Shaping a minibinder for phosphopantetheine adenylyltransferase

How does a small protein cover greasy side chains while satisfying the polar groups around them? This site on bacterial phosphopantetheine adenylyltransferase poses that problem: its helices mix methionine and leucine with charged residues, and the neighboring loops offer backbone groups for hydrogen bonding.

Target sequence: MRALFPGSFDPVTQGHQDVLRRAALLFDEVVVCVMSNPNKSGRFPVAERLELLRAAATDLSNVTVDSHTGGLLVDYCRDRGIDVVIRGVRGGADLDYELPMARMNHELAGVETFFIAADPSLAHISSTLVTTMNQQGRVPER

Starting binder, 71 residues: DDFLFYYFGYNSKEGVKEAFERLYNKGKIDKKELDKLKDFLEKAENSEDFEELLKDFLPDFLKKIFKRFDQ

Predicted starting complex, target first:
């Protein structure tokens, strides 16, 4: 089973890494995908988001890093053979938005959504990523 | 996060419209529900708060649609 973990990853946080590692234990393959909006500036260019994400996934042999712009999520899933979309949820407010969308995607294309209970205390950038960013001359705001 | 972008792409109006047209063509929603969405999109598209209005509208709209599936 091939899963997608989508997000802005601007930049990747410890919470993102926790969800990714847990997904990599559960699925045969995980695609972690930077969903970039060409009409909006992020904090980091997509190339740098990808570099940091690859560094965070270095020890996960079944993880592939990708980037994508535009289109319906279900069409990305079809085009890449994705069976399941992974979403980290921290509480009921997250589910108020995510659950209707998960049902819509299932009705549209049979795509399943797998919710991982995320730890809200992990929403920060790891010290390892800060060290990597310092070596590249970049330091994110806390 | 950009909630609408993740599901519908950077052109949220067109992405939402496409998704709902597909639901209609698959018989998952009726014409009245599709037209209500289209009406909302037309009325909201020139608002400076378009994406926020859609973000507030869309989850509740889908919940109402899917409530009749849960009976």

All structures here, and all verdicts on whether a swap strengthens, weakens or preserves binding, come from computation rather than measurement. Swaps are always in the binder, and each mutant is built on and compared with the current lead, initially the starting design.

What happens with L58S/F66K, both in helix 4?

Prediction: The mutant ranks far lower. Binder L58 rests against target M101, and F66 against target R103, M104 and E107. Neither replacement holds a steady contact, and binder P59 also loses target Y97 and M101. Polar side chains probably suit this methionine-rich surface poorly, though the two effects cannot be separated.

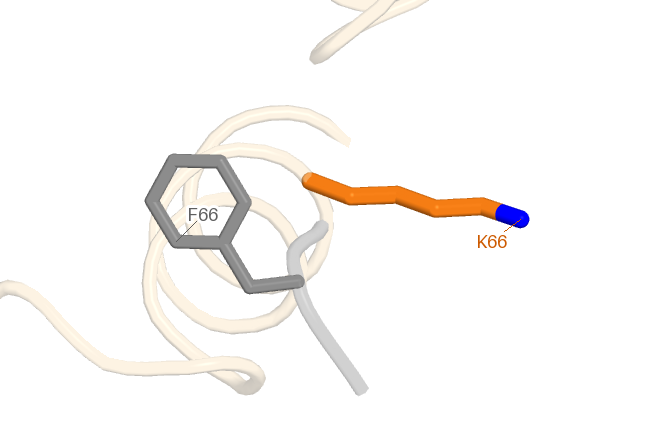
F66K, with the old binder overlaid on the new pose, the old side chain gray and the new one orange; target residues, blue in the close-ups, are too distant to appear here. Here and below, any dashes link polar atoms that lie close in one sampled model; some don't hold up in repeat predictions, and the text doesn't count them.

How does the binder fare with F8H/R22H, in helices 1 and 2?

Prediction: It is expected to be a far weaker binder. F8 ordinarily nestles among target L72, M101 and M104, while R22 forms a salt bridge with target D75. Histidine is more polar than phenylalanine and usually uncharged, so it may fill neither role. The mutant cannot be placed reliably, leaving that explanation tentative.

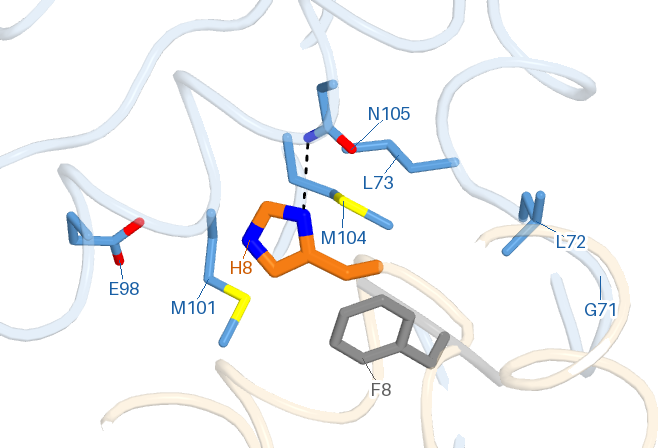
F8H with target L72, L73, E98, M101 and M104.

What about D2G/F5N, near the amino terminus?

Prediction: The pair is predicted to be harmless, but is not kept. Glycine gives up D2's hydrogen bond to target N37 and salt bridge to target K40. Asparagine only grazes target M35, S36 and N37, which F5 covers. These contacts seem dispensable here, or new ones made by binder Y10 and K63 compensate.

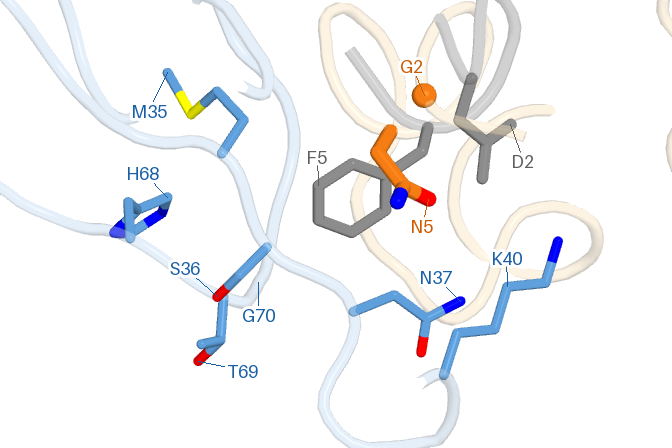
D2G/F5N with target M35, S36, N37, K40 and T69.

Does F5H/Y10P, in helix 1 and the following loop, change the ranking?

Prediction: It ranks about the same, and the current lead stays. Histidine keeps a ring against target M35, S36 and N37 and hydrogen-bonds to the backbone there. Proline preserves the tyrosine's contacts with target P38 and G70, and its backbone bonds to target N39. Extra hydrogen bonds need not pay, perhaps because they replace bonds to water.

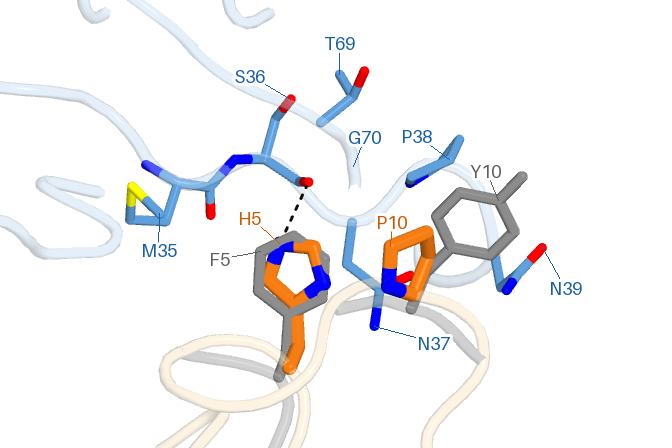
F5H/Y10P with target M35 through N39, T69 and G70.

What follows from L58A/K63P in helix 4?

Prediction: This is expected to hurt badly. Binder position 58 loses target M101, position 63 loses target P100, and neighboring P59 and L62 shed contacts too. Alanine may be too short, and proline, lacking a backbone NH, may distort the helix.

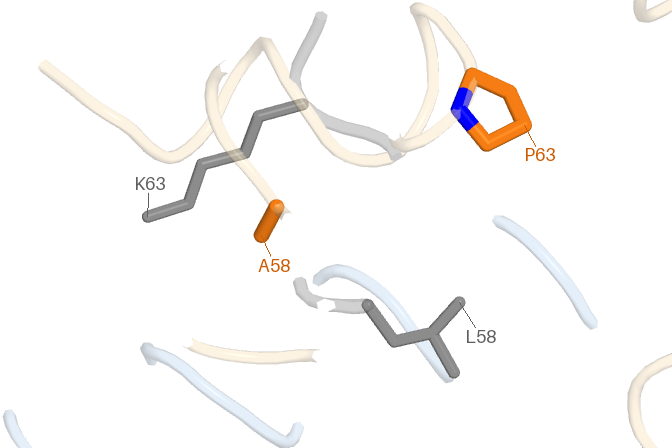
L58A/K63P, with the old binder overlaid on the new pose and no target residue near enough to draw.

Where does F5Y/K63G, in helices 1 and 4, land?

Prediction: It ranks roughly level with the current lead and is set aside. Tyrosine trades several of F5's contacts for hydrogen bonds to target N37 and K40. Glycine retains little of the lysine's contact with target P100, suggesting that the K63 side chain is not essential.

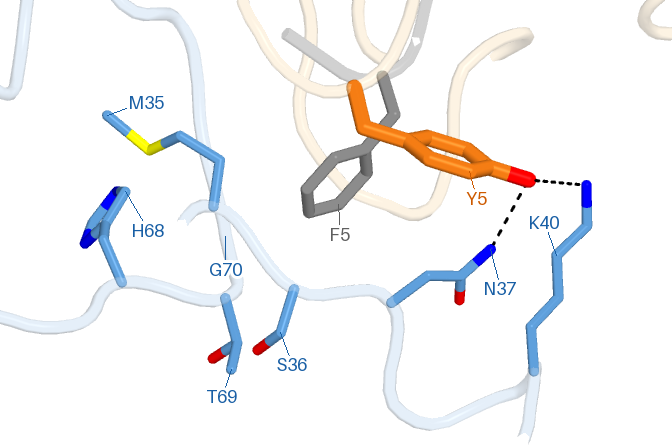
F5Y with target M35, S36, N37, K40 and T69.

What does K55R/P59V do in helix 4?

Prediction: The mutant ranks higher and becomes the current lead. Arginine lies against target Y97, which the lysine only brushes. Valine keeps the proline's contact with that ring, though not with target M101, and binder F66 gains target P100. Arginine's flat end suits aromatic rings, and removing proline may steady the helix; either could account for the gain.

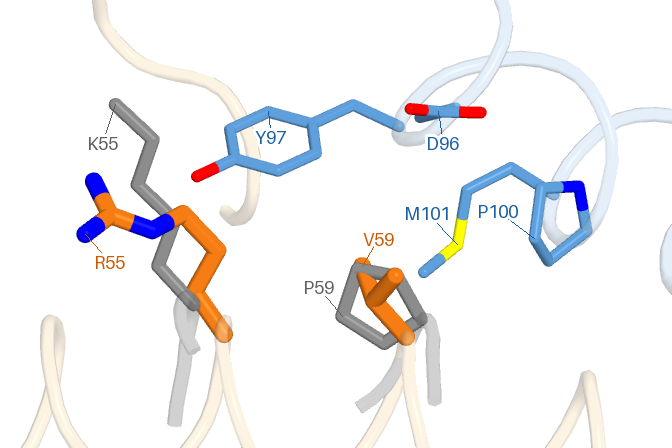
K55R/P59V with target D96, Y97, P100 and M101.

How does D2N/F66M, in the opening loop and helix 4, compare?

Prediction: It is predicted to be harmful. Neutral asparagine loses D2's salt bridge to target K40. Methionine still reaches target R103 and M104, but misses P100 and E107, which the phenylalanine also covers. Since an earlier mutant tolerates losing D2, the missing ring is the likelier cause.

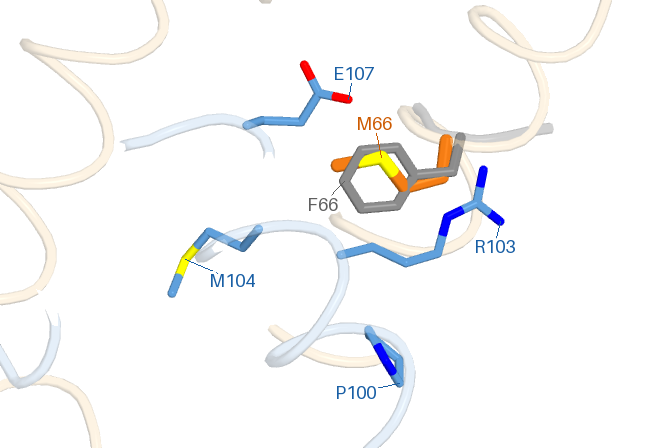
F66M with target P100, R103, M104 and E107.

What if F8H/K28Y alters helix 1 and the loop after helix 2?

Prediction: The design ranks far lower. Histidine hydrogen-bonds to target E98 and keeps M101, but loses F8's hold on target L72 and M104. Tyrosine replaces K28's salt bridge to target E107 with a hydrogen bond. The binder shifts, and its F3 leaves target Y97 and M101. The new polar contacts apparently cannot make up for the disruption.

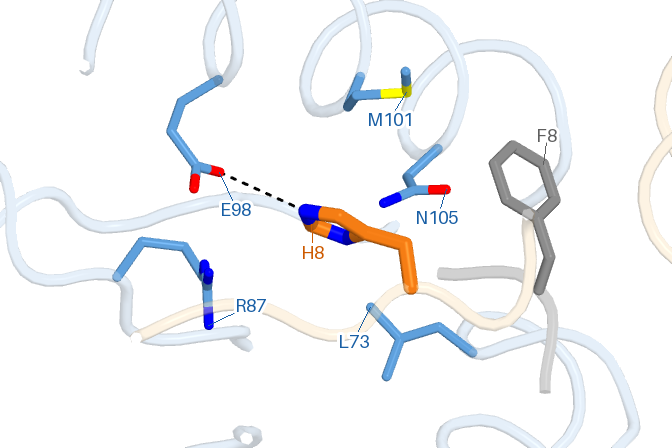
F8H with target L73, R87, E98, M101 and N105, the old binder overlaid on the new pose.

What is the effect of Y7R/F20Y, in helices 1 and 2?

Prediction: A much weaker binder is expected. Y7 lies against target L73 and M101 and hydrogen-bonds to target E98. Arginine forms a salt bridge with E98, but loses the side-chain fit against L73 and brings positive charge near target R87. Binder position 20 only skims target M104 either way, so the arginine is the more plausible cause.

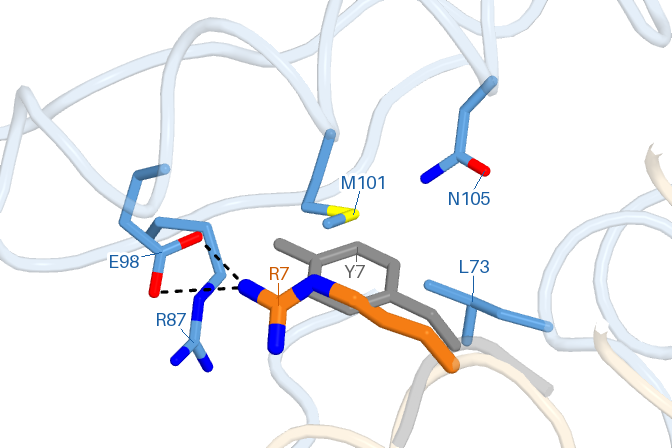
Y7R with target L73, R87, E98, M101 and N105.

How about Y10P/F69L, after helix 1 and late in helix 4?

Prediction: The pair is predicted to be helpful and is carried into the current lead. Proline again keeps target P38 and G70 and adds a backbone hydrogen bond to target N39. Leucine gives up F69's contact with target E107 and scarcely reaches R103. Proline may stiffen the loop usefully, but it brings no gain alongside F5H, so it cannot take sole credit.

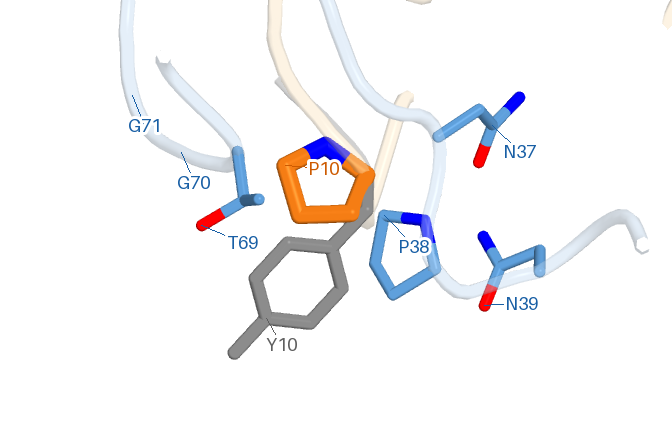
Y10P with target N37, P38, N39, T69 and G70.

What comes of F5H/R55P, in helices 1 and 4?

Prediction: This mutant ranks lower. Histidine bonds to the backbone of target M35 and S36 but lacks F5's reach to target P38 and T69. Proline largely loses the arginine's contact with target Y97 and may strain the helix. F5H is tolerated earlier, which points toward R55P without proving it.

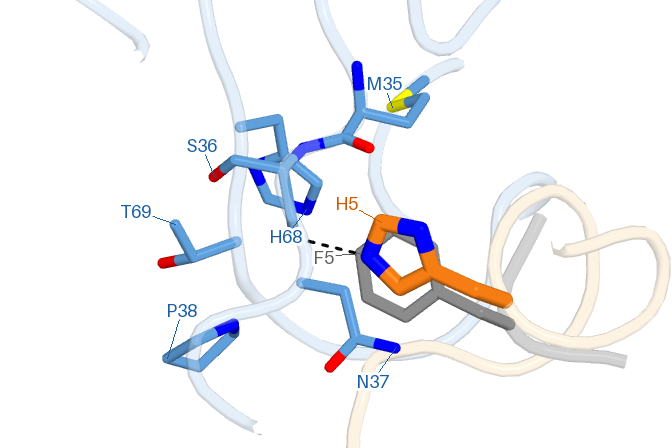
F5H with target M35 through P38, H68 and T69.

Does L58F/L69M in helix 4 make a difference?

Prediction: It is expected to hurt. Phenylalanine engages target M101 and M104, whereas L58 in the current lead only grazes M101, but binder L62 loses its own contact with M101. Position 69 stays marginal. The larger ring may crowd its neighbor, although the contacts do not clearly explain the drop.

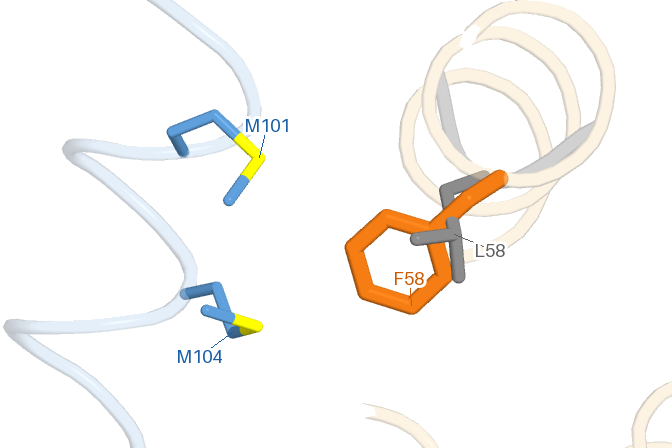
L58F with target M101 and M104.

Where does F5Y/L62I, in helices 1 and 4, rank?

Prediction: It ranks lower. Tyrosine retains only target N37 from F5's broad footprint. Isoleucine meets target P100, M101 and M104 just as leucine does, though its branching near the backbone is less favorable in a helix. Either swap could be responsible.

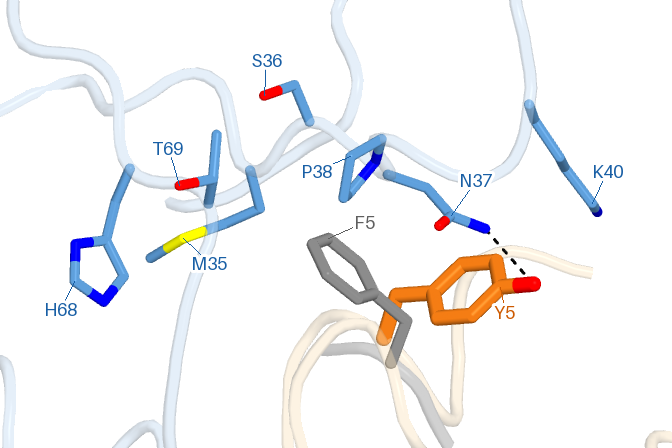
F5Y with target M35 through P38, K40 and T69.

What happens with Y6Q/R55K, also in helices 1 and 4?

Prediction: The change is predicted to be harmless, and the current lead stands. Glutamine keeps Y6's contacts with target G7 and M35, exchanging a hydrogen bond to the backbone of target S8 for one to target R87. Lysine now rests on target Y97 as arginine does, hinting that arginine itself is not required.

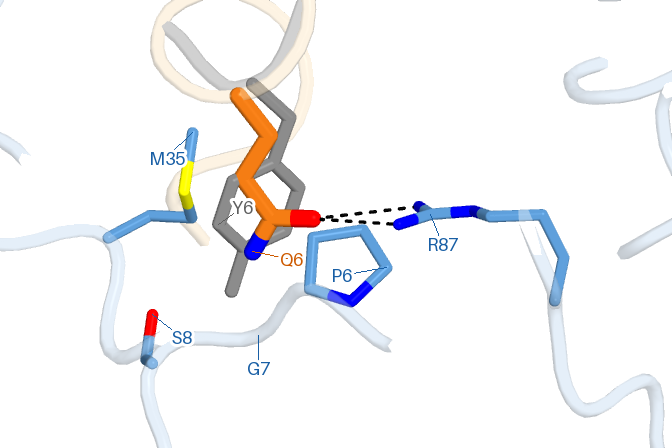
Y6Q with target P6, G7, S8, M35 and R87.

How does F5Y/F8A in helix 1 fare?

Prediction: It is expected to be a weaker binder. Tyrosine stays against target M35, S36 and N37 and adds hydrogen bonds to the target backbone. Alanine loses F8's contacts with target M101 and M104 and hardly reaches L72. Uncovering that greasy patch is the likelier cost.

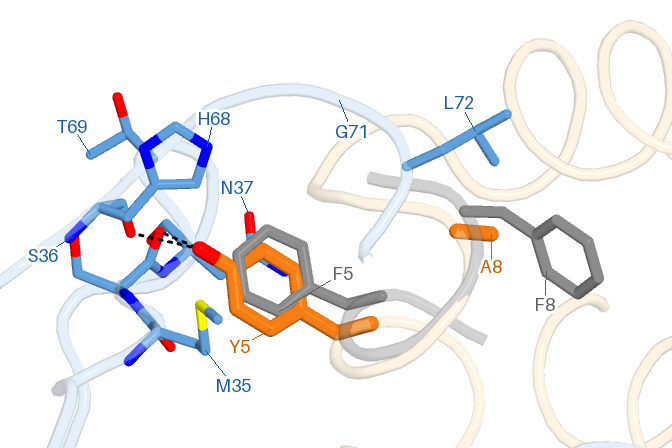
F5Y/F8A with target M35, S36, N37, H68, G71 and L72.

The best design overall carries Y10P/K55R/P59V/F69L and ranks far higher than the start.

Final sequence: DDFLFYYFGPNSKEGVKEAFERLYNKGKIDKKELDKLKDFLEKAENSEDFEELLRDFLVDFLKKIFKRLDQ

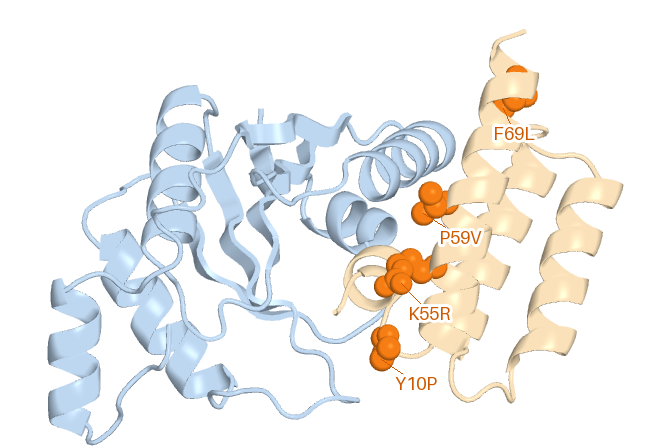
The final complex, with the target pale blue, the binder pale orange and the side chains changed by Y10P/K55R/P59V/F69L as orange spheres.

What does this target want? The predictions favor hydrophobic cover over target L72, L73, M101 and M104, supplied by binder Y7, F8, L62 and F66. Because the swaps come in pairs, individual preferences are inferences. Still, every mutant replacing F8, F66 or L58 ranks lower, which argues for phenylalanine at 8 and 66 and a medium-sized leucine at 58. Tyrosine at 7 reaches target E98 without putting a charge beside target R87.

Around that center, the predictions favor valine at binder position 59 with arginine or lysine at 55, facing target Y97, and proline at 10 together with leucine at 69. Binder R22, K28 and D70 retain salt bridges to target D75, E107 and R103, though their separate worth is untested. Binder positions 2, 5, 6 and 63 accept some changes, depending on the accompanying swap. The things to avoid are small or polar side chains over the target's methionine patch, positive charge at binder position 7, and new prolines within helix 4.